Learning from mutations in a minibinder against a DUF6078 family protein

The target is a DUF6078 family protein from Parabacteroides, and the binder is a designed minibinder of 65 residues. No structure or binding effect described here has been measured: all of them are computational predictions.

Target sequence: MLGKNESVQVPSRFALCYKSDCRRAGECLRYQVAECVSGERFVVCVVNPLSISSDEGCGQFKACHVLKYAYGMTGVWDRLPYRTVKDVRYCMLSHFGKTHFYRLMRKQRCFRPEDQVYVEGVFRKFGIANELVFDSYQLDYEW
Starting binder sequence: GRNVVFDRRFPGLPGPPVVRIPGRVLDSDAGAPTFELTVPPDLTPAQRRALRRVARELGFTVRDA

What happens to the starting design with D7T, a mutation in the binder's first strand, where Asp7 lies alongside the target's Tyr137 and Leu139? The mutation is predicted to be highly advantageous, and the new binder is far superior by the score. Asp7 pairs with Tyr137 and Leu139 through backbone hydrogen bonds, and Thr7 keeps that pairing intact. What goes is a negative charge with no partner among the modelled contacts, which may be why the neutral, still polar threonine does better. Nearby, the binder's Arg9 also gains contact with the target's Gln9. D7T is carried forward, making this the best design so far.

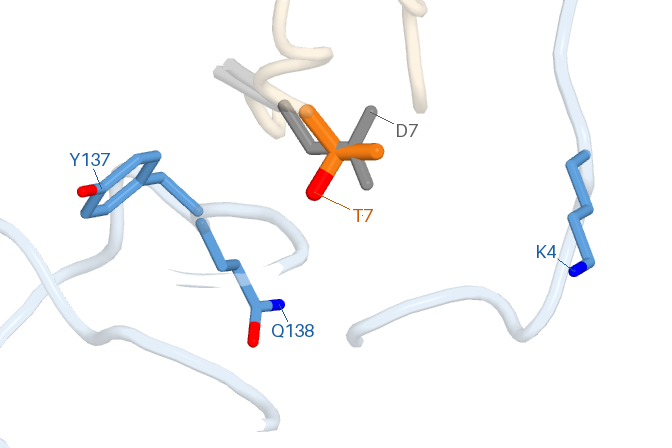
D7T in the binder's first strand, with the old side chain gray, the new one orange and the target's Lys4, Tyr137 and Gln138 blue. Here and below, any dashes link polar atoms that lie close in one sampled model; a bond that most other predictions lack is treated as absent in the text.

How does that design respond to a round of P16L, R20M and V54F together? Pro16 is in a loop and Arg20 in the second strand, neither with a lasting target contact, while Val54 is on the helix against the target's Val66. Together they are predicted to be strongly damaging, and the variant is far inferior by the score. The model no longer places the binder reliably on the target, so there are no trustworthy new contacts to read. Phenylalanine is much larger than valine and may crowd the space beside Val66, but with the mutations made together, the blame can't be assigned. The best design so far still carries only D7T.

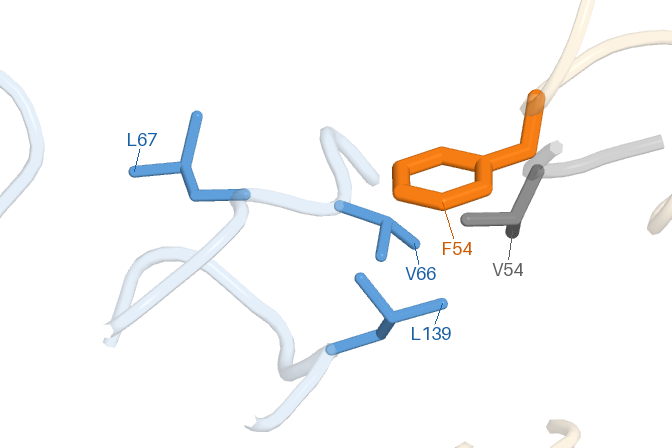
V54F on the binder's helix, with the target's Val66, Leu67 and Leu139.

Is a smaller step at the same helix position easier to accept? V54L, made alone, adds only a little bulk to a side chain that stays oily. It too is predicted to be strongly damaging. Leu54 still touches the target's Val66 and even reaches Leu139, yet the binder settles into a different position and its Ala32 loses contact with the target's Glu120. The extra bulk may be what pushes the helix out of place, though the contacts alone don't explain so large a drop. Val54 stays.

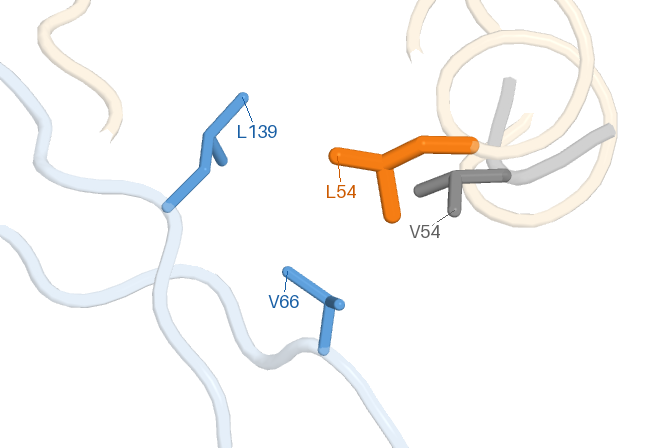
V54L on the binder's helix, with the target's Val66 and Leu139.

What follows from P16S and F60H, two loop mutations? Pro16 has no lasting target contact, while Phe60 rests against the target's Lys68. The pair is predicted to be tolerated, with a score about level with the best design so far. Ser16 still has no lasting contact. His60 replaces the phenylalanine's packing with a hydrogen bond to Lys68, so one kind of interaction may stand in for another. Around them, the binder's Phe6 reaches Lys68, Thr7 bonds to the backbone of Tyr137 and Pro11 meets the target's Ser7, while Arg9 loses its hydrogen bond to the backbone of the target's Gln9. With no clear gain, neither mutation is kept.

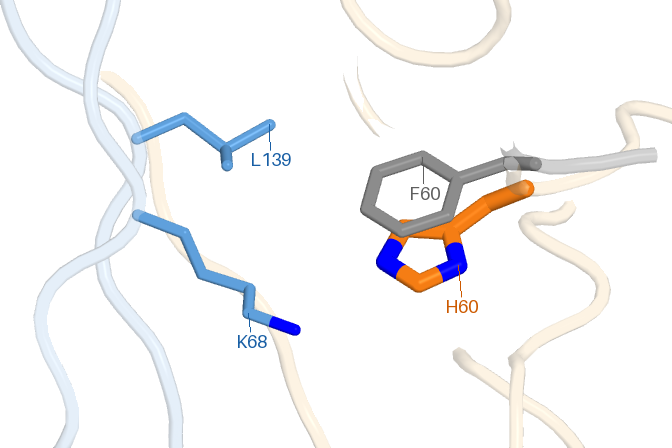
F60H in a binder loop, with the target's Lys68 and Leu139.

Now take P16M, R20Y and A30K in one round. Positions 16 and 20 have no lasting target contact, but Ala30, in a loop, uses its backbone to hydrogen-bond the target's Arg124. How does the trio fare? It is predicted to be strongly damaging, and the model loses its reliable placement of the binder. A30K brings a positive charge close to the positively charged Arg124, which is one possible source of trouble. Nothing here isolates it from the other two, so that remains a suspicion, and all three are dropped.

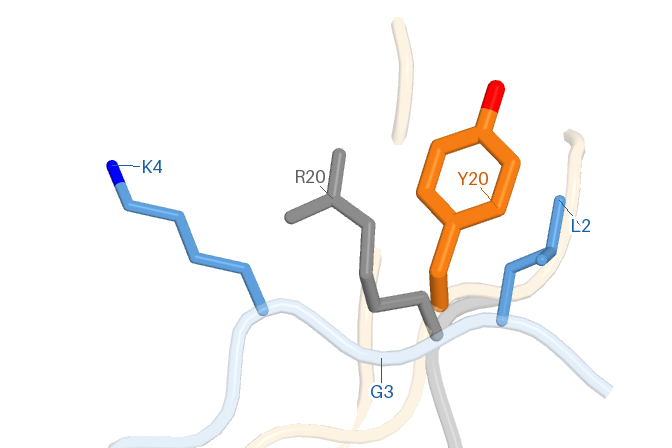
R20Y in the binder's second strand, laid onto the earlier design's pose, with the target's Leu2, Gly3 and Lys4.

What do V5E and R8M do to the first strand? Val5 pairs with the target's Tyr137 through its backbone, and Arg8 lies against the target's Leu139. The pair is predicted to be advantageous, and the variant is superior by the score. Glu5 keeps the backbone pairing, and Met8 keeps the contact with Leu139. An uncharged, flexible methionine should suit an oily leucine better than arginine does, but the two mutations arrive together and can't be ranked. Arg9 also gains backbone pairing with Leu139 and contact with Asp140, and Phe60 now touches Leu139. Both mutations join D7T in the best design so far.

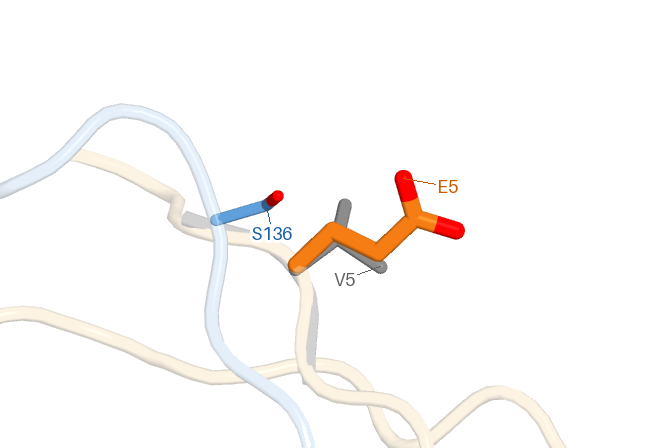
V5E in the binder's first strand, with the target's Ser136.

What if three aromatic residues change at once, through F6D, F35Y and F60L? Phe6, in the first strand, covers the target's Tyr137 and Leu139. Phe35, in the third strand, also lies on Tyr137, and Phe60 sits against Lys68 and Leu139. The result is predicted to be strongly damaging, far inferior by the score, and the binder again has no dependable position on the target. F6D puts a negative charge where an oily ring covered tyrosine and leucine, a plausible cause of much of the loss. The contributions of F35Y and F60L can't be separated from it. All three phenylalanines remain.

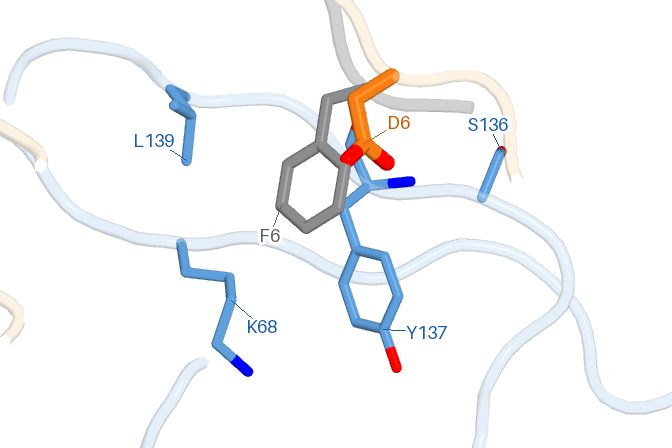
F6D in the binder's first strand, laid onto the earlier design's pose, with the target's Lys68, Ser136, Tyr137 and Leu139.

Consider next G12F, A32S and A50E. Gly12 is in a loop with only a faint contact to the target's Cys36, Ala32 is in another loop against Glu120, and Ala50 is on the helix without a lasting contact. Where does this combination lead? It is predicted to be advantageous, and the variant is superior by the score. Phe12 now fills a patch formed by the target's Leu29, Gln32, Val33 and Tyr141, and Glu50 hydrogen-bonds to Tyr141. Ser32 has only light contact with Glu120, Arg124 and Ala129. Elsewhere, Arg9 reaches Gln138 and Arg53 bonds to the backbone of Cys64. The large oily ring replacing a bare glycine is a natural candidate for the gain, though the round doesn't separate it from the others. All three mutations are carried forward.

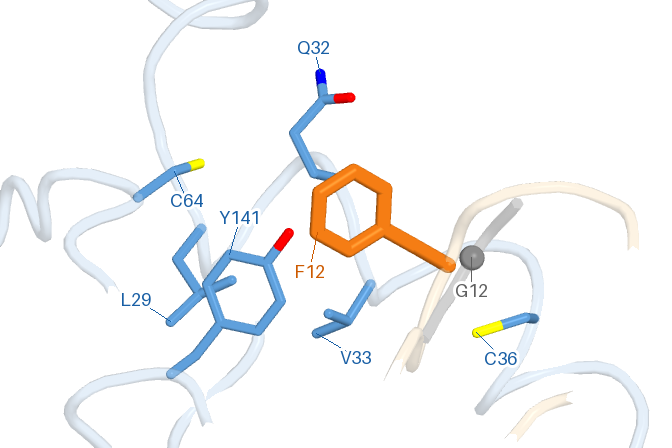
G12F in a binder loop, with the target's Leu29, Gln32, Val33, Cys36, Cys64 and Tyr141.

Does the helix need Arg53, whose side chain hydrogen-bonds to the backbone of the target's Cys64? R53I tests this alone. It is predicted to be tolerated, with hardly any change in score. Ile53 has no lasting target contact, so the bond disappears without a visible penalty. It probably contributes little on balance. Arg53 stays, since its replacement brings no clear benefit.

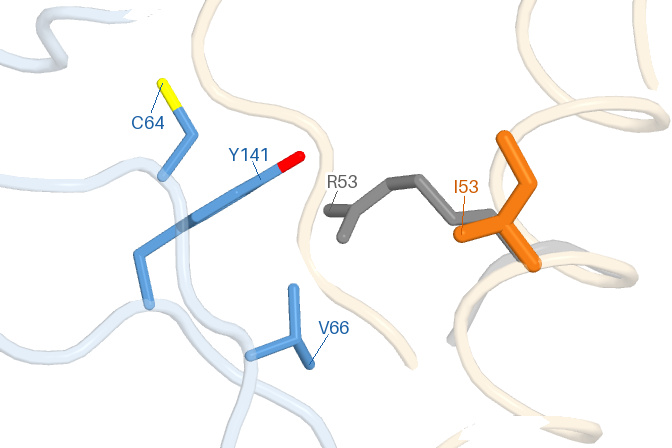
R53I on the binder's helix, with the target's Cys64, Val66 and Tyr141.

What becomes of the best design so far with V25L and V54W? Val25, in the second strand, touches the target's Val133, and Val54 again faces Val66. The pair is predicted to be damaging. Trp54 reaches widely, over Val66, Leu139, Asp140 and Tyr141, and the binder's Glu57 gains a hydrogen bond to the target's His65. But Leu25 loses Val133, Pro11 loses Val33, and Pro33 loses Asn130 and Val133. The bulk of tryptophan may win its own contacts at its neighbors' expense, although V25L could also be responsible. Neither mutation is kept.

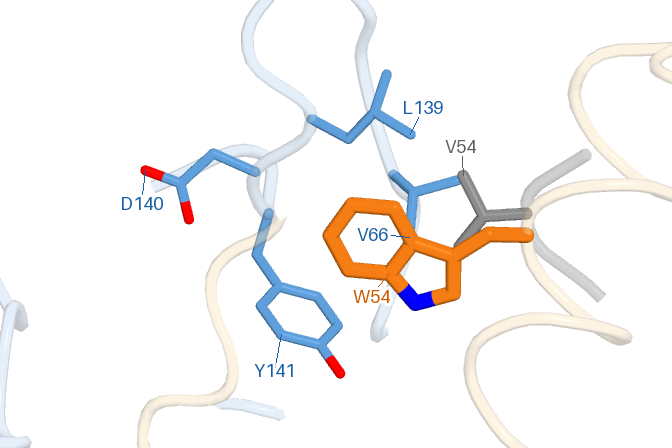
V54W on the binder's helix, with the target's Val66, Leu139, Asp140 and Tyr141.

Could a larger ring serve at Pro11, a loop residue nestled among the target's Val33, Tyr141 and Trp143? P11F, made alone, is predicted to be damaging, and the variant is inferior by the score. Phe11 still touches Val33 and Tyr141 and adds Val10, but it gives up Trp143. Its neighbor Phe12 loses Tyr141, Arg9 loses Gln138, and Arg53 loses its bond to Cys64. The likeliest reading is that the bulkier side chain disturbs neighbors that already fit. Pro11 remains.

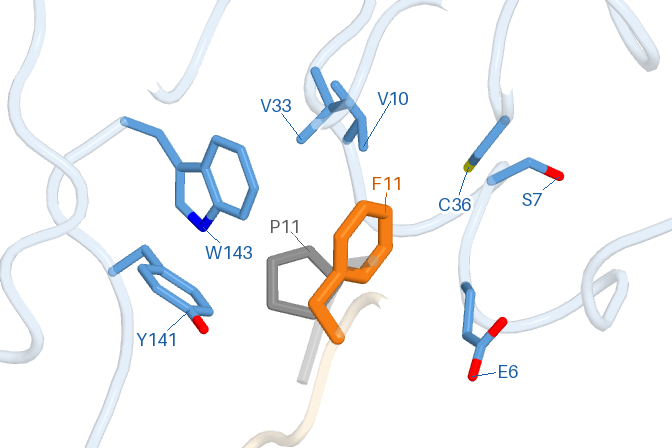
P11F in a binder loop, with the target's Glu6, Ser7, Val10, Val33, Cys36, Tyr141 and Trp143.

What does a gentler mutation do at Phe6? This round combines F6Y, which keeps the aromatic ring and adds a hydroxyl, with E57P on the helix, where Glu57 has no lasting target contact. The pair is predicted to be tolerated, and the score is about the same. Tyr6 stays on Tyr137 and Leu139 and also meets Lys68, suggesting that the ring matters more here than being purely oily. Pro57 makes no lasting contact. Pro17 gains a hydrogen bond from its backbone to the target's Gln9 and Phe35 reaches Val133, while Phe60 loses Lys68. The best design so far is unchanged.

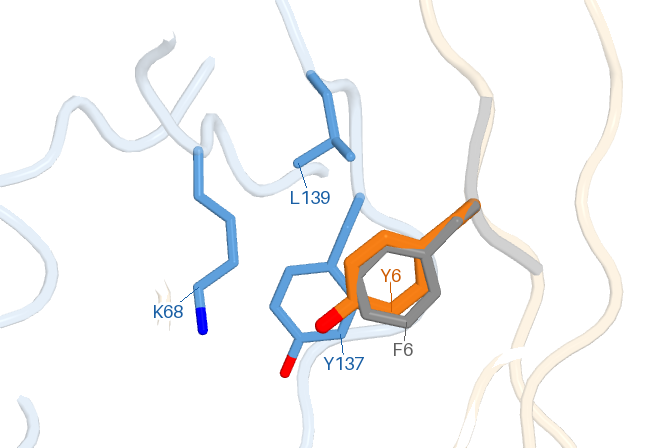
F6Y in the binder's first strand, with the target's Lys68, Tyr137 and Leu139.

How does a round of R2Y, F6Y and F12S turn out? Arg2 is in the opening loop, beside the target's similarly charged Arg79; Phe6 is in the first strand; Phe12 is the loop residue in the patch around Val33. Together the mutations are predicted to be damaging. Tyr2 moves from Arg79 to Val133, and Tyr6 keeps both of its contacts. Ser12 loses Leu29, Gln32, Val33 and Tyr141, touching only Cys36, and the whole binder shifts. Arg9 loses Gln138, Val25 loses Val133 and Pro33 loses Asn130, against gains by Met8 on Tyr141, Pro17 on Glu6 and Phe35 on Lys68. Serine is too small and polar to fill the patch as phenylalanine does, so F12S is the leading suspect, but not a proven one. None of the three is kept.

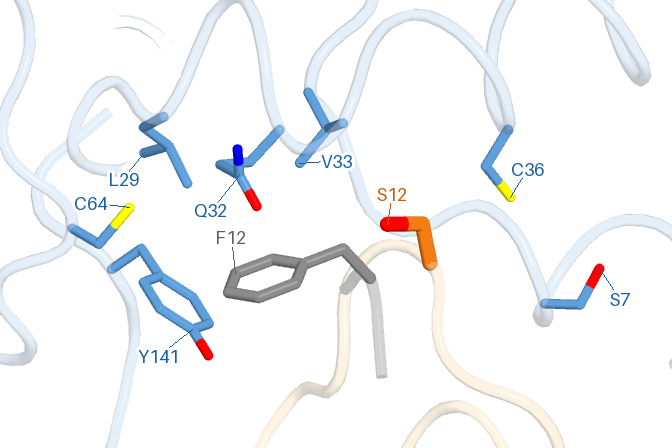
F12S in a binder loop, with the target's Ser7, Leu29, Gln32, Val33, Cys36, Cys64 and Tyr141.

Must position 33 be a proline? Pro33, in a loop, touches the target's Asn130, Leu132 and Val133, and P33V replaces it with another compact, oily residue. The mutation is predicted to be tolerated, scoring much like the best design so far. Val33 keeps Asn130 and Val133 and loses only Leu132. Similar size and oiliness probably explain the small effect. Pro33 stays in place.

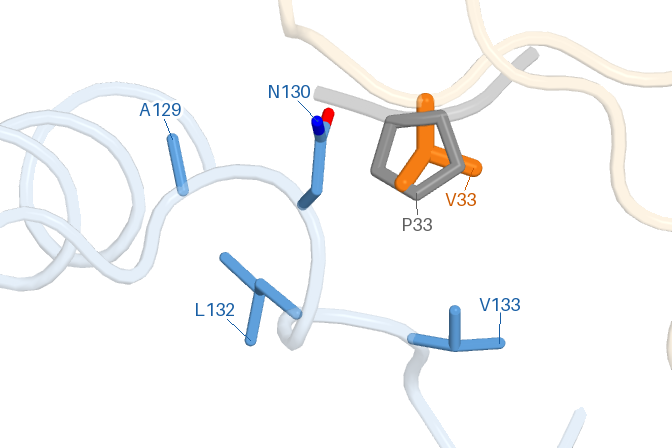
P33V in a binder loop, with the target's Ala129, Asn130, Leu132 and Val133.

What is the combined effect of V4K, R9A and L58F? Val4 lies on the target's Tyr137. Arg9 pairs with Leu139 through its backbone, touches Gln138 and forms a salt bridge with Asp140. Leu58, on the helix, only grazes Val66, Lys68 and Leu139. The trio is predicted to be tolerated, with no meaningful shift in score. Ala9 loses the salt bridge and Gln138 but keeps the backbone pairing and a contact with Asp140. Lys4 adds Val133, and Phe58 sits more firmly on Val66, Leu67 and Lys68. Phe35 gains Val133 as Phe60 loses Leu139. Gains may be offsetting losses, so this doesn't show that the salt bridge is dispensable. The three mutations are set aside.

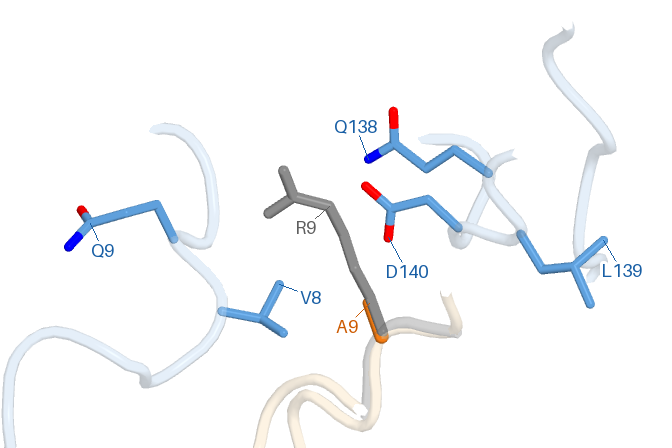
R9A in the binder's first strand, with the target's Val8, Gln9, Gln138, Leu139 and Asp140.

And R2Y by itself, which takes a positive charge away from the target's Arg79? It is predicted to be tolerated, and the score barely moves. Tyr2 hydrogen-bonds to Arg79 and touches Val133, yet these contacts bring no clear advantage. Perhaps Arg2 is flexible enough to ease the like-charge repulsion. The result also makes R2Y a less likely culprit in the earlier round with F12S. Arg2 is retained.

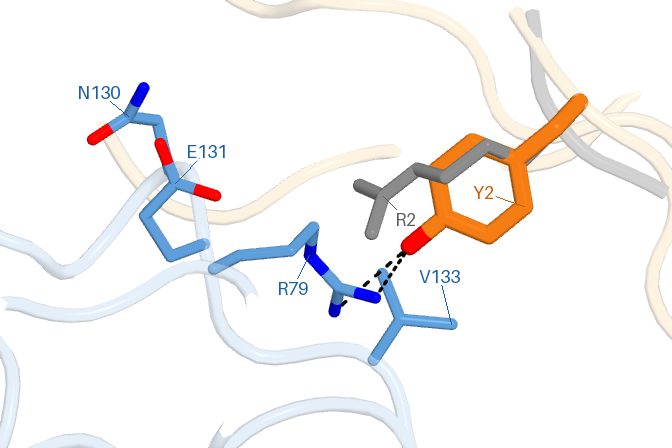
R2Y in the binder's opening loop, with the target's Arg79, Asn130, Glu131 and Val133.

The best design overall therefore carries D7T, V5E, R8M, G12F, A32S and A50E, and is predicted to be far superior to the starting binder.

Final binder sequence: GRNVEFTMRFPFLPGPPVVRIPGRVLDSDAGSPTFELTVPPDLTPAQRRELRRVARELGFTVRDA

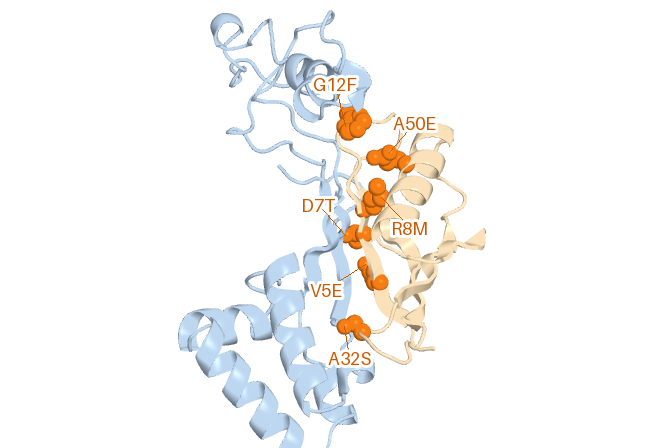
The whole final complex, with the target pale blue, the binder pale orange and the side chains that differ from the start shown as orange spheres.

What does this target want from a binder? The predictions favor a first strand that pairs through its backbone with the target's Tyr137 and Leu139. Along it, they favor neutral Thr7 over Asp7, an aromatic ring at position 6, and the pair Glu5 and Met8, whose separate merits are unknown. Phenylalanine or tyrosine serves at position 6, while aspartate appears only in a failed combination.

In the loop that follows, the predictions favor compact Pro11 beside Val33, Tyr141 and Trp143, then a large oily Phe12 over Leu29, Gln32, Val33 and Tyr141. The case for Phe12 rests on combined mutations, but both rounds at that position point the same way. On the helix, Val54 against Val66 is best left small: leucine alone is strongly damaging, and the larger rings appear only in losing combinations. Glu50, with its bond to Tyr141, belongs to a winning set without being proven on its own.

Other positions look more forgiving. Arg2 can become tyrosine, Pro33 valine and Arg53 isoleucine with little predicted change, and histidine at position 60 is tolerated alongside P16S. The main things to avoid are extra bulk at positions 11 and 54 and, more tentatively, a negative charge at position 6, a small polar residue at position 12 and a lysine at position 30 near Arg124.